The target is a DUF4154 domain-containing protein from Gammaproteobacteria, possibly a single domain of it.

Target sequence: MSVFAIKIRPGWAANLLLLLGMFLGSAVGADETEKRRVDISLSIFPRIVAVDNHFREKLDADKKAYLLFLYDKDEGYARHLVERIQENNQNIGGKYVVANVLSVNSNLQNIALPTAIFIVEKLSDAQLKKVMAFSERAHRLVFSPFSGDVERGVTVGISVTNRVKPYFNLSSLERSKIVINALLMKMSKRYD

Starting minibinder: MSELEEELEELVEEIEEEGEGVSITASLILLEAFLSALYFEDEESEEEAKRFVRRKLEEAKRR

Structure prediction before any mutation:
């Protein structure tokens, strides 16, 4: 029996620890679950925006996809998410991506129209109603990573069970006059 | 164009049938691949989209 059979190489051991850490991390409580939902949401949000049937009609003045990250209290966190999205999504649907942050408590009446909106922090009912009134009038989708927000009227989020699916609020889509790719809708969870 | 649509439709059916046996990580890879494949604008990119979808599907099956 050789002691070398149980010797762990540094690179191999680091990979194993990363896998175990991910496994243990998914068993952690609600705060880690929300972080996972945010991570998943950041990876799919730009791609869902690009498959809005009217995506090219919703670009900014420079023909870029403008992604607006709405925060309540933590601007620094919102800017961190913007950095992550721009680093990983320089182009979506053949268009360059720009992103910025805005406080949800700001006056939304006169801002430059974004292509789409991402909710960075869980919003109160009053804040969410304000955001959705703006987005529905402007025909812009709103994405939330947070459990329960689609049922509260947000246009799109995620469903995380044993699989990840996009999750759409059909009434919110209708009020917003947003048409999503039919094949994507077929594979998505829908709130009616 | 119709070939890619058929492959995406088959992928949707396969994802729905395999949902219980696919890890969350593999599910995300499939969703990202599917979303990327929905966004091609011309026939020059169609073969690349088909190859990309097939590769990601095979990666997801190994997970």
């Amino acid at each position: 029996m050789s002691v070398f059979a149980i010797k762990i190489r540094p690179g191999w051991a680091a990979n194993l620890l990363l896998l175990l850490g991910m496994f243990l991390g998914s068993a952690v409580g609600a705060d880690e679950t929300e972080k996972r939902r945010v991570d998943i949401s950041l990876s799919i949000f730009p791609r869902i925006v690009a498959v809005d049937n009217h995506f090219r009609e919703k670009l900014d003045a420079d023909k870029k996809a403008y992604l607006l990250f709405l925060y309540d209290k933590d601007e620094g966190y919102a800017r961190h998410l913007v950095e992550r999205i721009q680093e990983n999504n320089q182009n979506i649907g053949g268009k360059y991506v720009v992103a910025n942050v805005l406080s949800v408590n700001s006056n939304l009446q006169n801002i430059a129209l974004p292509t789409a909106i991402f909710i960075v922090e869980k919003l109160s009912d009053a804040q969410l109603k304000k955001v959705m009134a703006f987005s529905e009038r402007a025909h812009r989708l709103v994405f939330s990573p947070f459990s329960g927000d689609v049922e509260r009227g947000v246009t799109v989020g995620i469903s995380v069970t044993n699989r990840v699916k996009p999750y759409f609020n059909l009434s919110s889509l209708e009020r917003s006059k947003i048409v999503i790719n039919a094949l994507l809708m077929k594979m998505s969870k829908r709130y009616d | 164009m119709s070939e890619l649509e058929e492959e995406l439709e088959e992928l949707v059916e396969e994802i729905e049938e395999e949902g219980e046996g696919v890890s969350i990580t593999a599910s995300l890879i499939l969703l990202e691949a599917f979303l990327s494949a929905l966004y091609f604008e011309d026939e020059e990119s169609e073969e690349e989209a088909k190859r990309f979808v097939r590769r990601k599907l095979e990666e997801a099956k190994r997970r």

All structures and binding effects described here come from computation, and none from measurement.

Q: What happens when the binder's second helix takes S36->I and L38->M?

A: The variant ranks better and becomes the incumbent. The starting design has no reliable pose, but now I36 rests against the target's R47, and M38 against its L183 and L184. Isoleucine probably suits the nonpolar stem of arginine, while flexible methionine can adapt to the leucines. Because the mutations come together, neither can claim the gain.

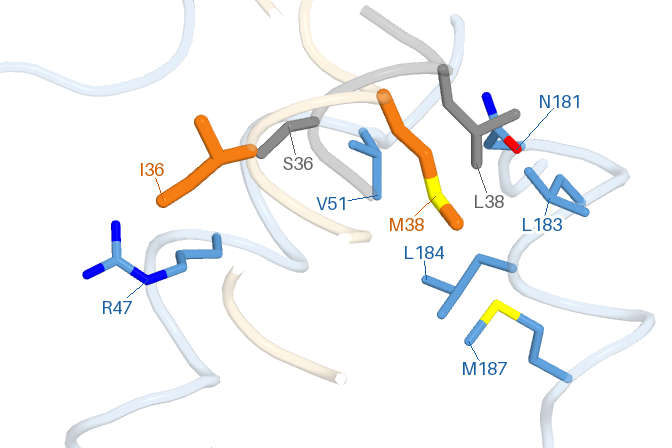
L38->M and S36->I near target R47, L183 and L184, with old side chains in gray, new ones in orange and target residues in blue. These views use one predicted model apiece and draw its polar contacts as dashes; the discussion ignores those that don't recur across predictions.

Q: How does the binder fare with S23->T, F34->S and E41->H?

A: It ranks worse. In the incumbent, S23 grazes target N162, F34 lies against M187, and E41, in a loop, hydrogen-bonds to N181. The variant cannot be placed with confidence. Serine offers methionine little nonpolar surface, and histidine may not reproduce the glutamate's bond, so there are several possible causes.

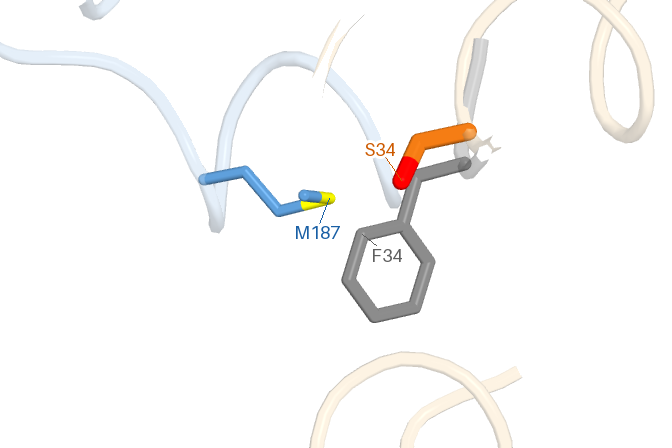
F34->S beside target M187.

Q: What about F34->H, with E14->Q in the first helix?

A: This ranks worse too, with an uncertain pose. The binder's E14 has no lasting target contact, which makes F34 the likelier cause. Histidine keeps a ring, but a smaller, more polar one that may suit target M187 less well.

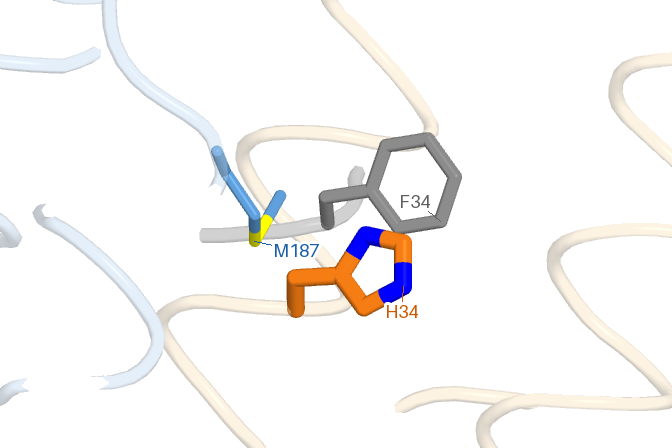
F34->H next to target M187.

Q: What do E3->Q and E18->D do in the binder's first helix?

A: The pair ranks worse than the incumbent. Neither glutamate holds a steady contact with the target, and the variant has no dependable pose, so contacts do not explain the result.

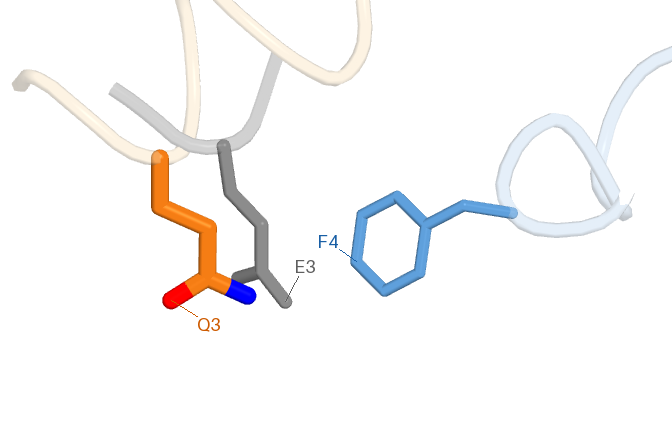
E3->Q near target F4, with the variant laid onto the earlier design's pose.

Q: And E7->K in the first helix, together with L57->E in the third?

A: That variant ranks far worse, and its placement is unresolved. Neither original residue engages the target consistently. One possibility is that a charge in place of L57 disturbs the packing of the binder's own helices, though the charge reversal at position 7 could also matter.

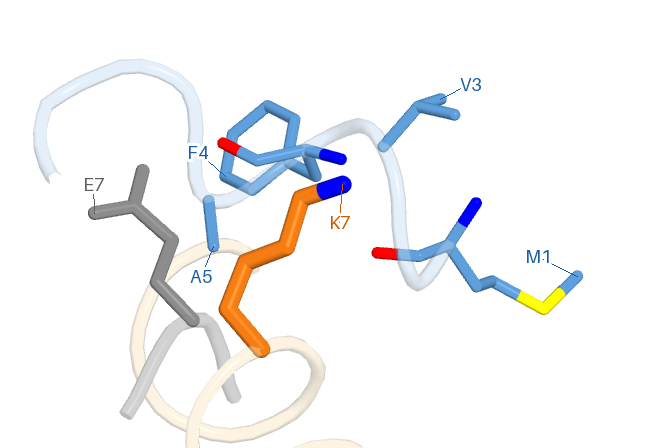
E7->K near target M1, V3, F4 and A5, overlaid on the earlier design's pose.

Q: Where do L31->Y, Y39->Q and A60->S leave the design?

A: It ranks far worse, and no clear pose emerges. The incumbent's L31 sits against a nonpolar patch made of target I44, V164 and P166. Its Y39 lies along R47, A50 and G93 and hydrogen-bonds to R47, while A60 has no steady contact. Tyrosine may be too bulky or polar for the leucine's place, but the mutations cannot be judged separately.

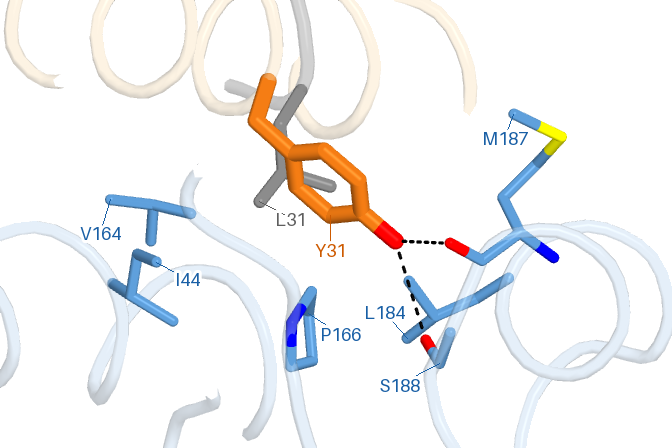
L31->Y among target I44, V164, P166 and L184.

Q: What is the effect of L11->Q with S27->M?

A: The binder ranks far worse and loses its well-defined pose. S27, in the second helix, nestles against target R163 and hydrogen-bonds to the backbone of V164, in a strand. Methionine has no hydroxyl for that bond and needs more room. L11 has no regular target contact, though making it polar might loosen the binder's fold.

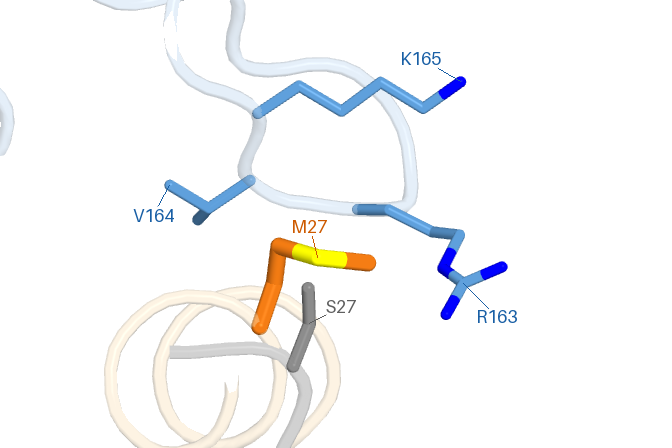
S27->M by target R163, V164 and K165, superimposed on the earlier design's pose.

Q: How do the neighboring mutations A33->G and F34->Y turn out?

A: Together they rank better, and both are carried forward. Y34 lies against target M187 as phenylalanine did, and position 33 has no steady contact before or after. Elsewhere, the binder's I24 now meets N162 and its Y39 reaches V51, hinting at a small shift in seating. Unlike serine or histidine, tyrosine keeps a full six-membered ring, which may be what M187 favors.

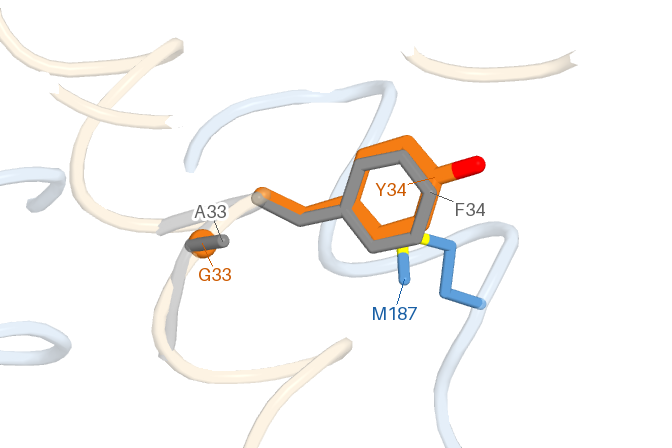
F34->Y and A33->G, shown with target M187.

Q: What comes of E5->M, Y39->A and F52->L?

A: The combination ranks far worse. The binder's new M5 reaches target L183, where glutamate had no lasting contact. Y39 had covered R47, A50, V51, I92 and G93 and hydrogen-bonded to R47, whereas alanine only skims the surface. In the third helix, L52 loses the light touch F52 had on R47. The binder also loses I24's contact with N162, and E32's packing and salt bridge with R47. Several losses center on that arginine, but which of them matters, if any, is unclear.

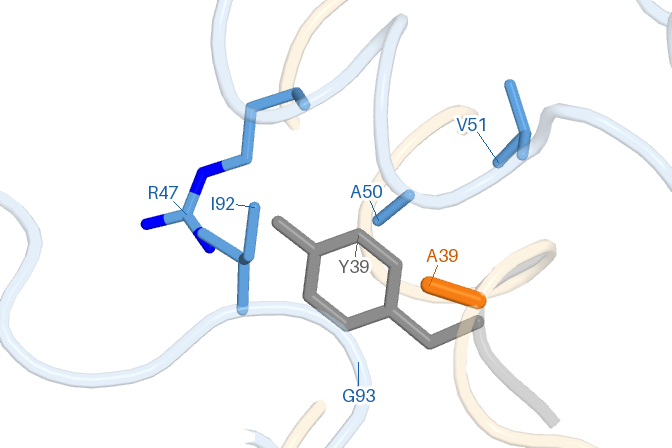
Y39->A opposite target R47, A50, V51, I92 and G93.

Q: How does the second helix respond to T25->Q and E32->L?

A: This variant ranks far worse, with no trustworthy pose. The incumbent's E32 lies against target R47 and forms a salt bridge with it, while T25 has no steady partner. Leucine may be a poor neighbor for the arginine's charged tip, although position 25 could contribute.

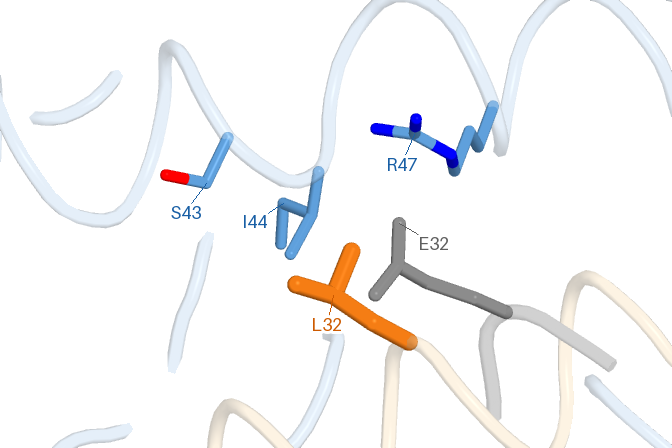
E32->L near target S43, I44 and R47.

Q: What if E5->M is paired with V22->S?

A: The result ranks better and takes over as the incumbent. M5 brushes target M187, and the binder's M38 now rests on that residue too. Position 22, in a loop, has no steady contact in either form. Methionine plausibly extends the nonpolar cover around M187, but serine may help by suiting the loop.

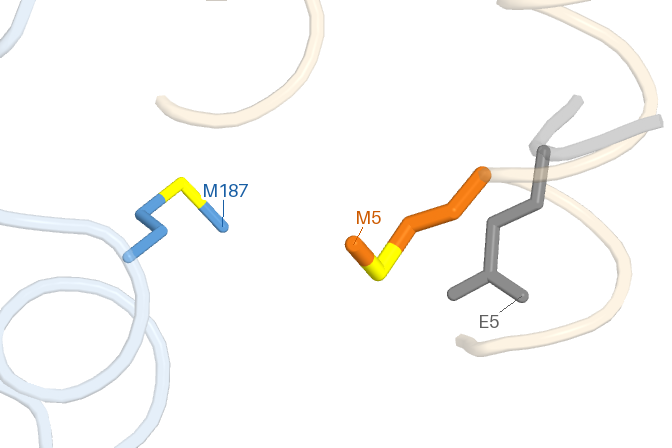
E5->M alongside target M187.

Q: How does the design do with A37->V, E41->G and F52->L?

A: It ranks far worse, and its pose becomes uncertain. Glycine removes the side chain with which E41 hydrogen-bonds to target N181. A37 has no steady contact, but branched valine is less suited to a helix. F52, which just touches R47, has now become leucine in two variants that rank far worse, making that mutation a suspect without isolating it.

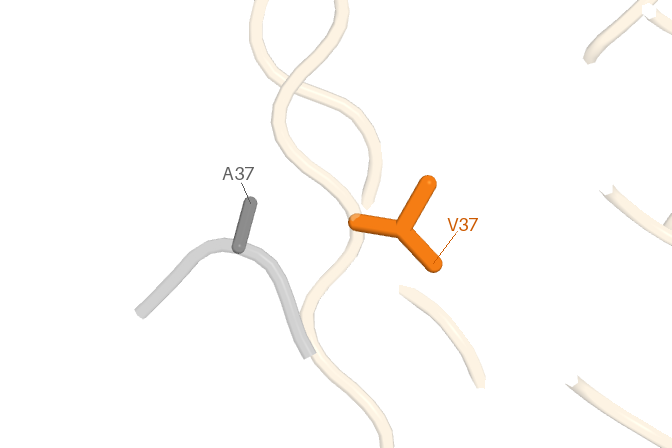
A37->V laid onto the earlier design's pose, with no target residue close enough to draw.

Q: What follows from E6->R, I15->P and G21->V?

A: This set ranks better, and all three join the incumbent. None of these positions contacts the target steadily, before or after. The binder's F52 settles more fully against R47, while S23 loses a hydrogen bond to the backbone of N162, L35 leaves I44, and Y39 loses its hydrogen bond to R47. These shifts do not readily explain the gain. Proline usually disrupts a helix, so the binder's own shape may have changed.

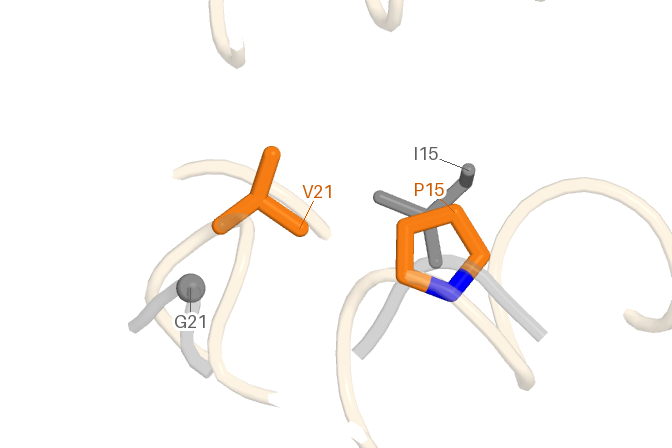
G21->V and I15->P, with no target residue near enough to show.

Q: What does Y39->A do alongside R63->Q?

A: The variant ranks about the same, so the incumbent stays. Y39 lies against target R47, A50, V51 and G93, whereas alanine only grazes A50, V51, R56 and G93. The binder's terminal residue 63 has no steady contact either way. In this background, the tyrosine seems to add little to predicted binding despite its broad footprint.

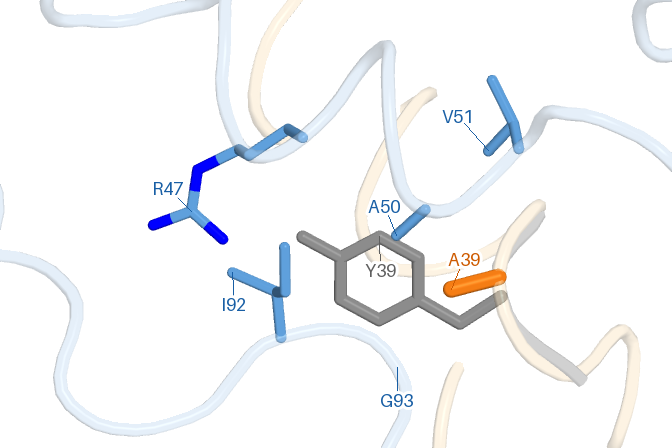
Y39->A facing target R47, A50, V51, I92 and G93.

Q: And M5->V combined with F40->E?

A: That pair ranks worse. The binder's M5 by now rests on target L183 and M187, and the shorter valine holds neither. F40, in a loop, lies against G93 and G94, and glutamate trades that for a salt bridge with R56. The hydrogen bonds from S23 to the N162 backbone and from Y39 to R47 also return. The added polar contacts apparently fail to make up for the lost nonpolar packing.

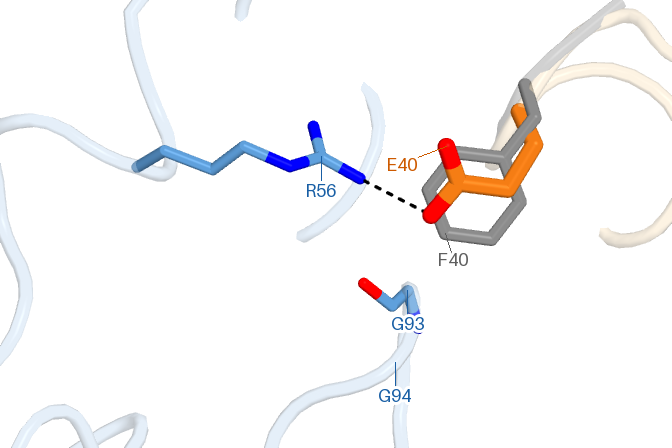
F40->E near target R56, G93 and G94.

Q: What is the outcome of L4->A with Y39->A?

A: It ranks roughly level with the incumbent, which is kept. Position 4 has no steady contact before or after, and A39 only skims target V51, R56 and G93. The binder's I24 gains a backbone-to-backbone hydrogen bond with N162, while E32 and F52 both lose hold of R47. Neither Y39 nor the E32 salt bridge looks indispensable here, though the new bond may compensate.

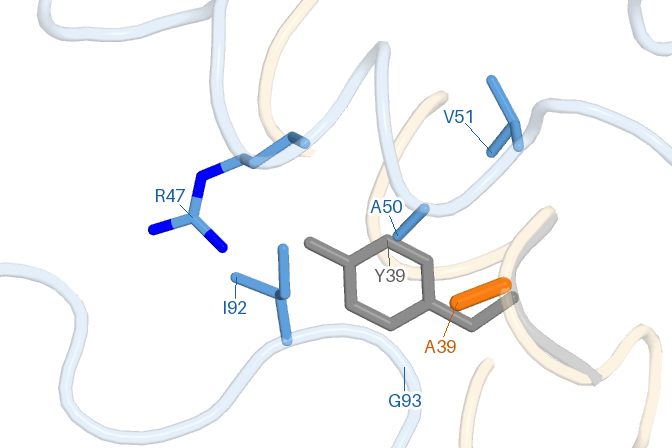
Y39->A with target R47, A50, V51, I92 and G93 around it.

The best design overall is the incumbent reached with E6->R, I15->P and G21->V, which also carries E5->M, V22->S, A33->G, F34->Y, S36->I and L38->M. It ranks far better than the start, and its interface is predicted with confidence.

Final sequence: MSELMRELEELVEEPEEEGEVSSITASLILLEGYLIAMYFEDEESEEEAKRFVRRKLEEAKRR

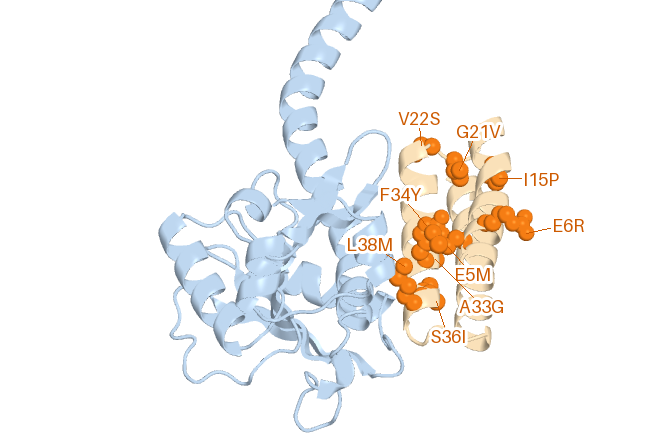
The final complex, with the target in pale blue, the binder in pale orange and side chains that differ from the start as orange spheres.

The predictions favor a binder whose second helix presents a largely nonpolar face. L28 meets target I40 and S43, L31 meets I44 and P166, and L35 meets R47, I48, V51 and L184. The target's L183, L184 and M187 patch appears to suit methionines at binder positions 5 and 38 and a large aromatic ring at 34. Target R47 is flanked by the binder's I36, Y39, F52 and acidic E32, although Y39 can give way to alanine with little change in the final background.

At the edges, the favored designs keep a small hydroxyl at 27 for the target's V164 backbone, phenylalanine at 40 over G93 and G94, and glutamate at 41 for N181. The predictions argue against bulkier residues at 27 and 31, small or strongly polar ones at 34, leucine at 32 or 52, and trading nonpolar packing for a peripheral salt bridge. Each of these cautions comes from combined mutations, so none is settled for a single position.